Student: The target is ribosomal protein L7/L12 from an Armatimonadota bacterium, possibly a single domain of it.

Its sequence is: MYSRLYPLDDETKPVHVVVLLAAGDRKIQVIKNVREITGSGLKESLELVDSVPQIILRNVTKPDAIRYKERLEAEGAIVEIR

The starting binder is an antibody Fv: VH: QVQLVQSGAEVKKPGSSVKVSCKASGGSISRGIVSWVRQAPGQGLEWMGWILPLLGTTNYAQKFQGRVIITADESSNTAYMELNSLKSEDTAVYYCAKRRMVDTGGSGYSYIRALAIWGQGTMVTVSS VL: DIVLTQTPLSLPVSLGDQASISCRSSQSALDIDGDNELHWYLQKPGQSPKLLIYKASDRASGVPDRFSGSGSGTDFTLKISRVEAEDLGVYFCSQTDDDNPYTFGAGTKLELK

Backbone model:
Amino acid sequence: MYSRLYPLDDETKPVHVVVLLAAGDRKIQVIKNVREITGSGLKESLELVDSVPQIILRNVTKPDAIRYKERLEAEGAIVEIR
Amino acid sequence: QVQLVQSGAEVKKPGSSVKVSCKASGGSISRGIVSWVRQAPGQGLEWMGWILPLLGTTNYAQKFQGRVIITADESSNTAYMELNSLKSEDTAVYYCAKRRMVDTGGSGYSYIRALAIWGQGTMVTVSS
Amino acid sequence: DIVLTQTPLSLPVSLGDQASISCRSSQSALDIDGDNELHWYLQKPGQSPKLLIYKASDRASGVPDRFSGSGSGTDFTLKISRVEAEDLGVYFCSQTDDDNPYTFGAGTKLELK
């Protein structure tokens, strides 16, 4: 009955989007990480990184999105979780 | 965890087309690449191509370039492979397959690049 | 193009035997991370292929430890320490590359004598 009175973000729902905003100074390392987390090839990963701002993952949980964001930011990327 | 269920067997005439579907459950079809692999009776495995559903980009094996169309529809959680201008040599079982994501500990998740998740296969017979 | 050559193409065994299957590649399987992207699959009659070993030596989830993979670069071996009836079928090696995403060997049929 009161599910929407004070809605909390459900961190376990896979509704989040990870957006790469900028690759930063270590672009090759960002491409390598994008290749690993998307399961794409090198050509596809380069295309993703060259197309910023770019959605790189959809339908992820909040904790997973945070792990991906931190992983990419460790290489100097700018990443947003939506 | 992710399961792939393919459409049923088909019998086709030479010169026609076939479109095989591959529905994902337990995960999104748009997470990672979807590959298509075929196997003629008594023969080995042959990779046909893949799609990265996130971008809609495809990569086709040279042998099938111009005859194969691979697509994905996120709303139905289904990938498709269409093979045109069928010949008797196209008689085969057609598989969809995906890579599996593994947790690498503190660095997050990564895909292993082997084809870890396979559909049950779809027999396509091309005969007059 | 990558060519994978499996030997033998047929391997008759008795249950309990050790089995060894070779895969030789025309192109190194080492990727940019130093991983050997050479994989092994088992296909039982009437079934889809099942991943056994990835990256030359890593067992897939649920694969018994009697299966082991070894090798690097161009020469790879799959060993089964004690063949069981459920191990019978056709074994394929496969190589993954950014330019040639999946190449498969011709297969090795493991069968009873």
């Amino acid at each position: 009955m009161y599910s929407r009175l004070y809605p909390l973000d459900d961190e376990t729902k896979p509704v989040h989007v990870v957006v790469l905003l900028a690759a930063g100074d270590r672009k090759i390392q960002v491409i390598k990480n994008v290749r690993e987390i998307t399961g794409s090839g090198l050509k596809e990963s380069l295309e993703l990184v060259d197309s910023v701002p770019q959605i790189i993952l959809r339908n992820v949980t909040k904790p997973d999105a945070i792990r991906y964001k931190e992983r990419l930011e460790a290489e100097g990327a700018i990443v947003e979780i939506r | 965890q992710v399961q792939l269920v393919q459409s049923g067997a088909e019998v086709k005439k030479p010169g026609s087309s076939v479109k095989v579907s591959c529905k994902a459950s337990g995960g999104s079809i748009s997470r990672g690449i979807v590959s298509w692999v075929r196997q003629a009776p008594g023969q080995g495995l042959e990779w046909m191509g893949w799609i990265l559903p996130l971008l809609g980009t495809t990569n086709y094996a040279q042998k099938f370039q111009g005859r194969v169309i691979i697509t994905a529809d996120e709303s139905s959680n289904t990938a498709y492979m269409e093979l045109n201008s069928l010949k008797s040599e196209d008689t085969a079982v057609y598989y969809c397959a995906k890579r599996r994501m593994v947790d690498t500990g503190g660095s997050g998740y990564s895909y292993i690049r082997a084809l870890a998740i396979w559909g049950q296969g779809t027999m396509v017979t091309v005969s007059s | 193009d990558i060519v994978l050559t499996q030997t033998p193409l047929s391997l008759p065994v008795s249950l309990g035997d050790q089995a060894s299957i070779s895969c030789r590649s025309s192109q190194s399987a080492l990727d940019i991370d130093g991983d050997n992207e050479l994989h092994w699959y088992l296909q039982k009659p009437g079934q889809s292929p099942k991943l056994l070993i990835y990256k030359a030596s890593d067992r897939a989830s649920g694969v018994p430890d009697r299966f082991s993979g070894s090798g690097s670069g161009t020469d790879f071996t799959l060993k089964i320490s004690r063949v069981e009836a459920e191990d019978l079928g056709v074994y394929f090696c496969s190589q993954t590359d950014d330019d040639n995403p999946y190449t498969f060997g011709a297969g090795t049929k493991l069968e009873l004598k």

Where does it sit on the target?

Tutor: Every structure and binding effect here comes from computation, not measurement. I call the heavy chain HC and the light chain LC, numbering each sequentially. The site centers on the target's Gly39–Gly41 loop and its flanking helices. HC CDR-H2 lies against Glu44, Leu48 and a neighboring strand, CDR-H3 reaches from the loop to Arg71, and LC aspartates meet Lys32 and Arg35. Each design is compared with the reference, the best so far.

Student: What does LC Ile32 to Phe do?

Tutor: Predicted binding is essentially unchanged. In CDR-L1, the isoleucine only grazes target Arg35, while the ring rests against Lys32. That contact brings no evident benefit, so the starting design remains the reference.

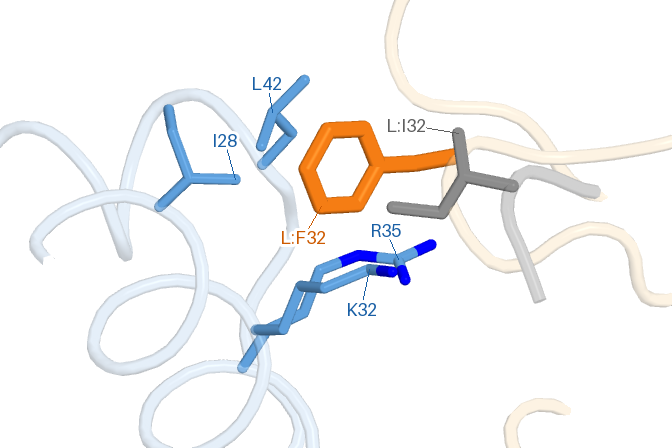
LC Ile32 to Phe near target Lys32 and Arg35, with the old side chain gray, the new one orange and target residues blue. Throughout, dashed lines are the polar contacts of just the one model drawn; the text goes by what most predictions agree on, which may be fewer bonds.

Student: And HC Ser107 to Glu?

Tutor: It is computed to be neutral and is not kept. This CDR-H3 position hydrogen bonds to target Arg71 through its backbone, which either residue can do. The added charge finds no salt bridge.

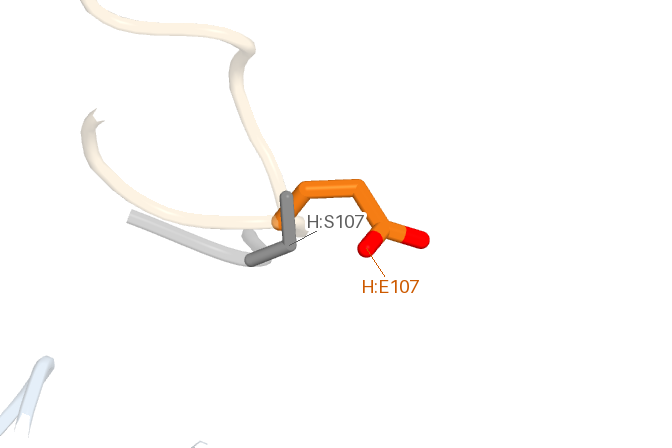
HC Ser107 to Glu, with no target residue near enough to be drawn.

Student: What about HC Leu55 to Arg, Ser107 to Leu and Tyr109 to Pro together?

Tutor: They are predicted to stabilize the complex, and this design becomes the reference. In CDR-H2, Arg55 keeps contact with target Leu48, leaves Glu47 and hydrogen bonds to Gln54. Positions 107 and 109 give up backbone bonds to Arg71: Leu107 leans against that arginine, while Pro109 nestles against Asp64 and Tyr68, with a backbone bond to the latter. Proline may also stiffen the loop, but no substitution can be credited individually.

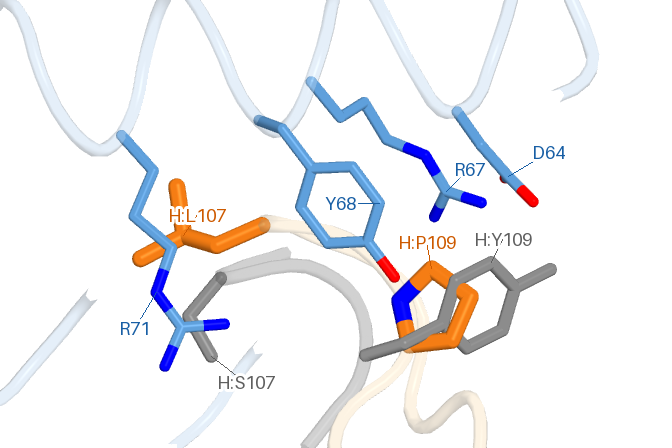
HC Tyr109 to Pro and Ser107 to Leu, with target Asp64, Arg67, Tyr68 and Arg71.

Student: How does HC Arg113 to Val fare?

Tutor: Predicted affinity decreases, so arginine stays. Although this CDR-H3 residue sits near the like charge of target Arg35, it also lies against that side chain and hydrogen bonds to the Ser40 backbone. Valine hardly reaches Arg35, and HC bonds to Asn59 disappear too. The lost contacts probably outweigh any relief from repulsion.

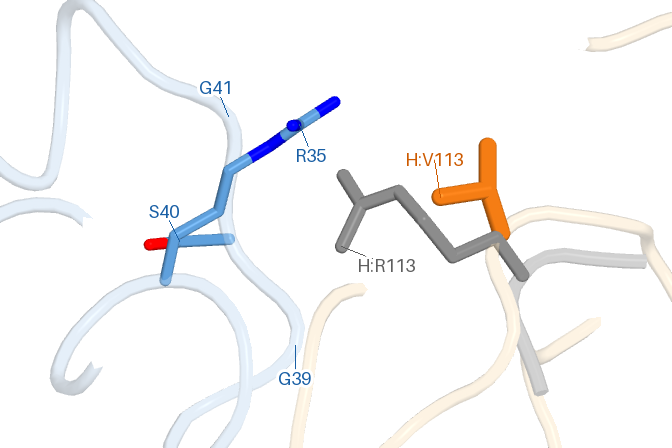
HC Arg113 to Val, with target Arg35, Gly39, Ser40 and Gly41.

Student: What happens with HC Leu52 to Phe?

Tutor: Predicted binding is improved, giving a new reference. Here the CDR-H2 leucine contacts only target Ser40, whereas phenylalanine spans Thr38, Ser40, Glu44 and Leu48. The broad nonpolar ring likely fills space between the loop and helix that leucine leaves open.

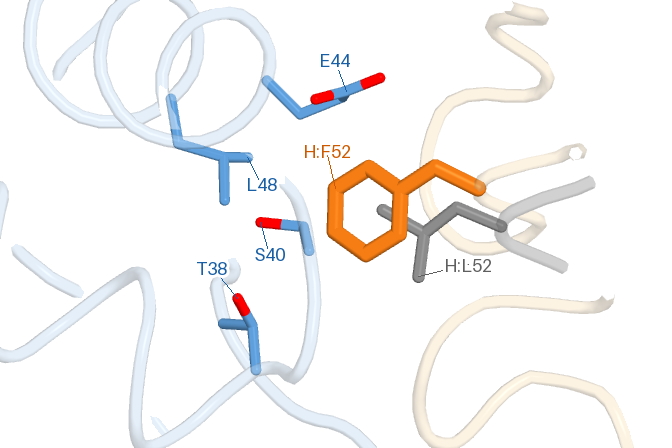
HC Leu52 to Phe, with target Thr38, Ser40, Glu44 and Leu48.

Student: Suppose we combine HC Met101 to Trp, HC Asp103 to Tyr and LC Asp98 to Asn?

Tutor: That is computed to be unfavorable and is dropped. Trp101, like the methionine, only skims the target. Tyr103 forfeits the salt bridge to target Arg67. In CDR-L3, Asn98 stays against Leu42 and gains a backbone bond there, but loses the salt bridge to Arg35. Removing these charge pairs is a plausible cause, though neither is tested alone.

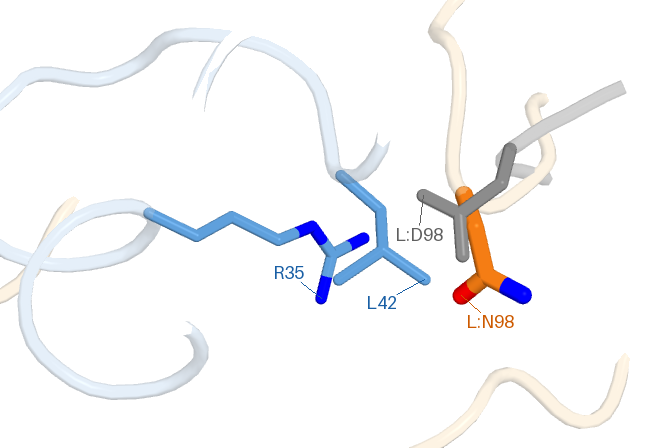
LC Asp98 to Asn, with target Arg35 and Leu42.

Student: What does LC Ile32 to Phe do in the current reference?

Tutor: Predicted affinity holds about level, and isoleucine stays. It now rests against both Lys32 and Arg35 of the target, while phenylalanine keeps only Lys32, at no clear cost.

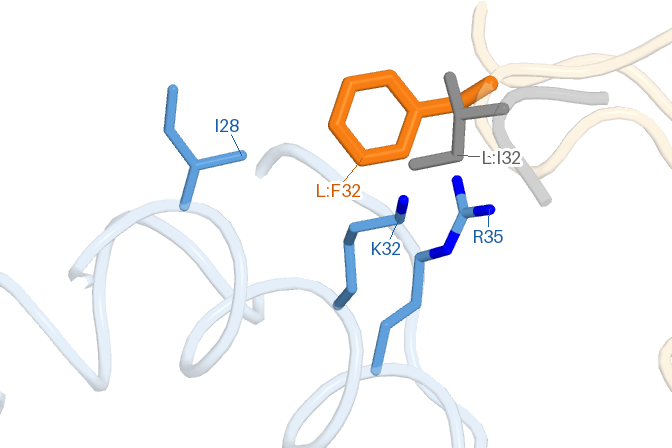
LC Ile32 to Phe, with target Ile28, Lys32 and Arg35.

Student: And HC Trp50 to His, Arg55 to Lys and Gly108 to Trp?

Tutor: The design is comparable by the score and is not adopted. His50 turns a marginal contact with target Glu44 into a hydrogen bond, Lys55 preserves the Leu48 contact, and Trp108 settles against Arg71, which glycine only brushes. However, HC Leu107 and Ser110 lose their bonds to Arg71, so gains and losses may cancel.

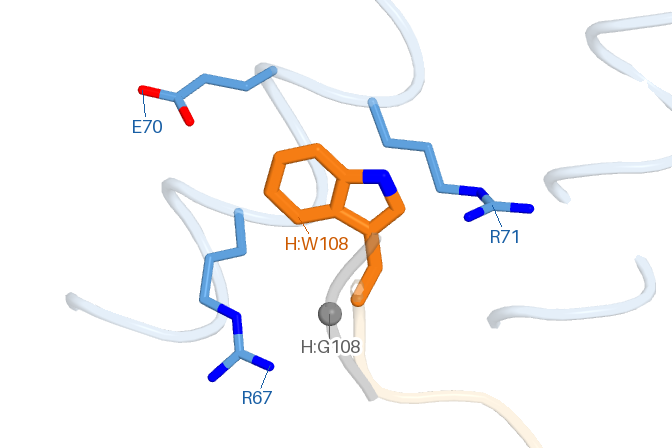
HC Gly108 to Trp, with target Arg67, Glu70 and Arg71.

Student: What about HC Ser110 to Asn?

Tutor: Predicted binding barely moves, so the reference stands. Both small polar residues hydrogen bond from CDR-H3 to target Arg71, apparently doing the same job.

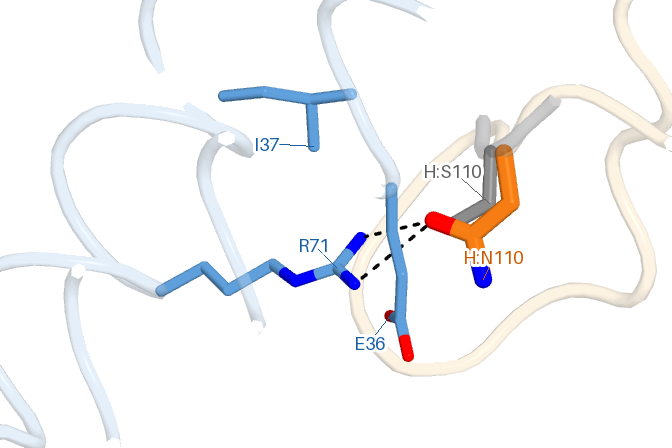
HC Ser110 to Asn, with target Glu36, Ile37 and Arg71.

Student: How do HC Thr57 to Phe, Arg99 to Glu and Gly105 to Glu fare together?

Tutor: They are predicted to destabilize the complex greatly and are discarded. Phe57 presses on target Glu44, which threonine only grazes, while HC Phe52 loses that contact. In CDR-H3, Glu99 loses arginine's hydrogen bond to the Gly39 backbone, and Glu105 loses glycine's backbone bond to Arg67. Glutamate cannot donate a bond to a backbone carbonyl, which makes position 99 a suspect, but any of these could contribute.

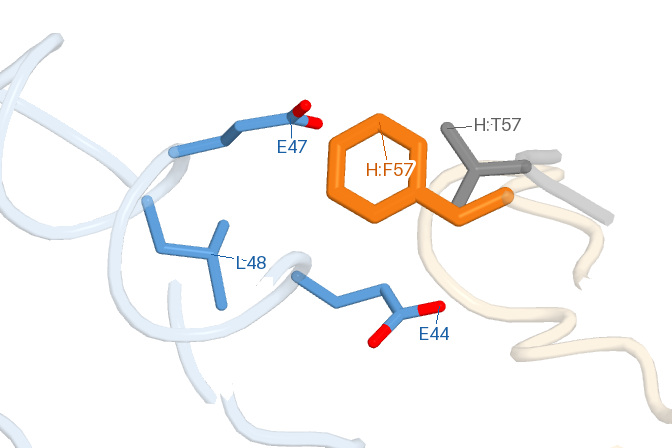
HC Thr57 to Phe, with target Glu44, Glu47 and Leu48.

Student: What does LC Ile32 to Trp give?

Tutor: A computed tie, leaving the reference in place. Tryptophan keeps target Lys32 and exchanges Arg35 for Leu42. This position seems to accommodate large rings without rewarding them.

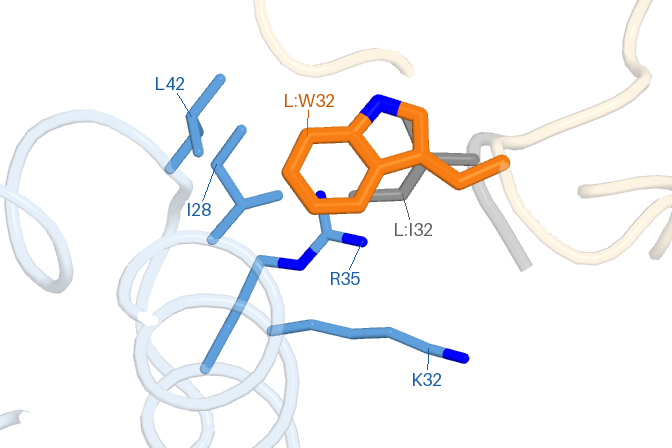
LC Ile32 to Trp, with target Ile28, Lys32, Arg35 and Leu42.

Student: And HC Ser110 to Ile, Tyr111 to Ile and Arg113 to Lys?

Tutor: Predicted binding is reduced, and they are not kept. Ile110 trades the hydrogen bond to target Arg71 for contact with Glu36. Ile111 retains the backbone bond to Glu36 and touches Gly39, but no longer covers Ile37 and Thr38 as tyrosine does. Lys113 keeps the like charge near Arg35 without the close fit. Together they probably loosen this stretch of CDR-H3.

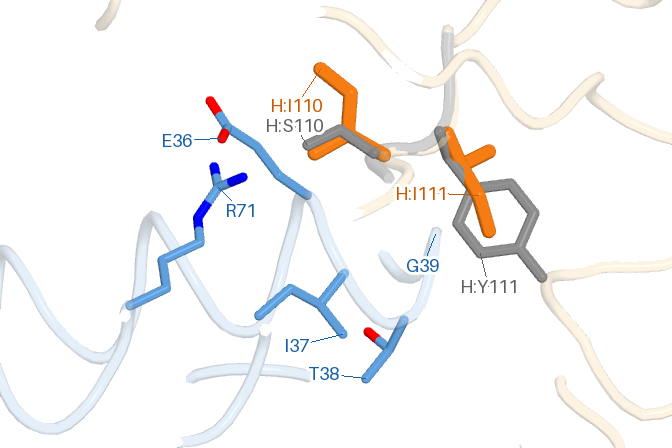
HC Tyr111 to Ile and Ser110 to Ile, with target Glu36, Ile37, Thr38, Gly39 and Arg71.

Student: What happens with HC Arg99 to Lys?

Tutor: Predicted affinity increases sharply, and this becomes the reference. Both residues hydrogen bond to the target's Gly39 backbone. Elsewhere, HC Ser110 gains contact with Glu36 and HC Phe52 leaves Thr38. Lysine's smaller charged tip may fit the loop better, but the contacts do not explain so large a gain.

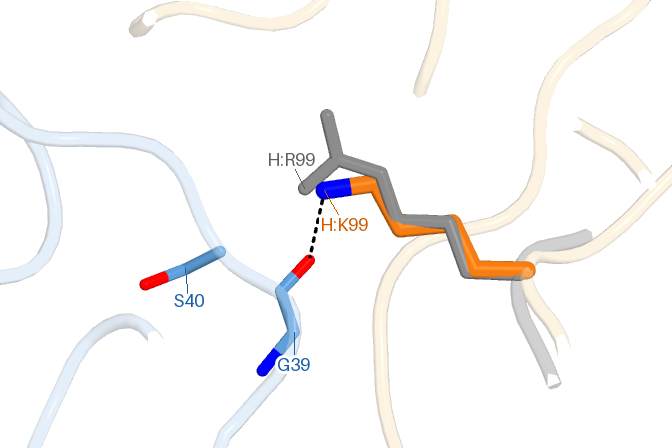
HC Arg99 to Lys, with target Gly39 and Ser40.

Student: What about HC Ala116 to Gly?

Tutor: It is computed to be neutral, so alanine stays. Neither residue at this CDR-H3 position makes lasting contact with the target.

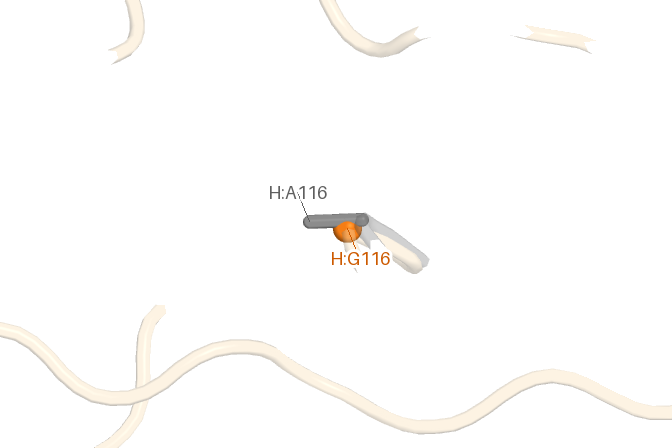
HC Ala116 to Gly, with no target residue near enough to be drawn.

Student: And HC Thr104 to Asn?

Tutor: Predicted binding is about the same, and the reference holds. Threonine has no stable target contact, and asparagine only brushes Arg71. Neighboring HC Asp103 loses its Arg67 salt bridge without evident penalty, so that pair may be dispensable.

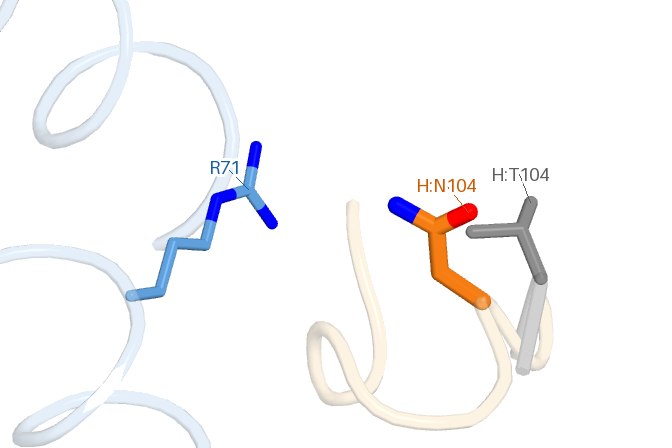
HC Thr104 to Asn, with target Arg71.

Student: How does HC Thr57 to Asn fare?

Tutor: It is level by the score and is not adopted. In this reference, the CDR-H2 threonine hydrogen bonds to target Glu44, which asparagine scarcely contacts. A new bond from LC Asn100 to the Ser40 backbone may compensate.

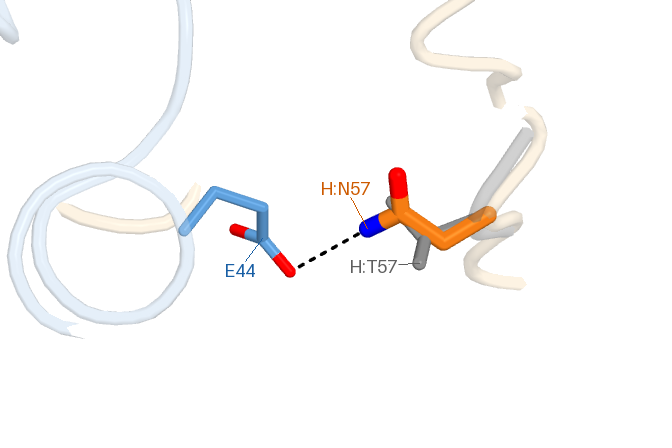
HC Thr57 to Asn, with target Glu44.

Student: What about HC Phe52 to His, HC Gly106 to Trp and LC Ile32 to Val?

Tutor: The design is far inferior by the score and is dropped. His52 hydrogen bonds to target Ser40 and still meets Glu44, but loses Leu48, as does HC Leu54. Trp106, like glycine, only grazes Arg67. The shorter Val32 pulls back from Lys32, Arg35 and Leu42. Thinner nonpolar contact in both chains is a likely cause, though the shares cannot be separated.

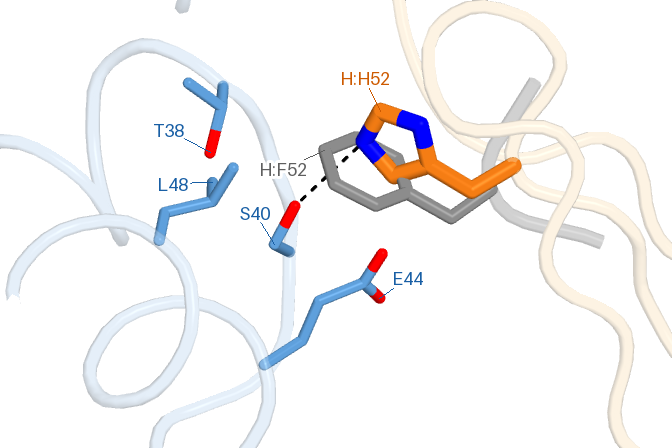
HC Phe52 to His, with target Thr38, Ser40, Glu44 and Leu48.

Student: Which design is best overall?

Tutor: The one carrying HC Leu52 to Phe, Leu55 to Arg, Arg99 to Lys, Ser107 to Leu and Tyr109 to Pro, with LC unaltered. Its predicted binding is greatly improved over the start, and its interface is modelled with confidence.

Its sequence is: VH: QVQLVQSGAEVKKPGSSVKVSCKASGGSISRGIVSWVRQAPGQGLEWMGWIFPLRGTTNYAQKFQGRVIITADESSNTAYMELNSLKSEDTAVYYCAKKRMVDTGGLGPSYIRALAIWGQGTMVTVSS VL: DIVLTQTPLSLPVSLGDQASISCRSSQSALDIDGDNELHWYLQKPGQSPKLLIYKASDRASGVPDRFSGSGSGTDFTLKISRVEAEDLGVYFCSQTDDDNPYTFGAGTKLELK

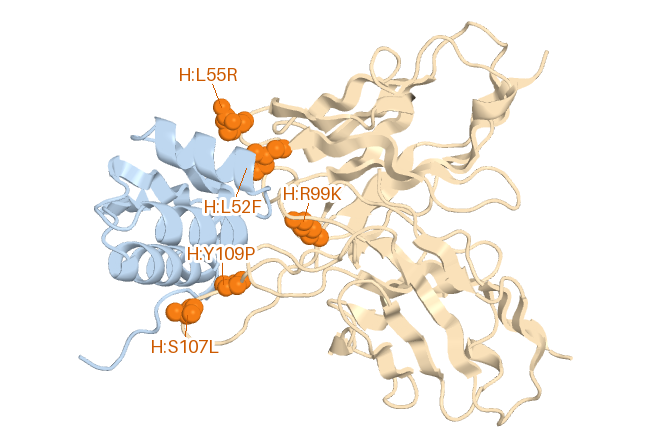
The whole final complex, with the target pale blue, the binder pale orange and side chains that differ from the start as orange spheres.

Student: So what does this target want from a binder?

Tutor: The predictions most clearly favor lysine at HC 99, bonding to the target's Gly39 backbone, and a nonpolar aromatic ring at HC 52, covering Ser40, Glu44 and Leu48. They also prefer arginine to valine at HC 113, despite nearby target Arg35. HC Arg55, Leu107 and Pro109 are favored as a set, with Arg55 ending up paired with Glu44 and Pro109 against Tyr68.

The best model also relies on HC Tyr111 across target Ile37 to Gly39, HC Leu54 against Leu48 and the strand, and LC Asp33 and Asp98 meeting the basic Lys32–Arg35 patch. Small polar residues suit HC 110, while extra bulk at LC 32 brings no predicted gain.

The predictions argue against shortening HC 113 to valine. With less certainty, since these changes come in groups, they also disfavor an acid at HC 99, a polar ring at HC 52, losing the ring at HC 111 and neutralizing LC Asp98.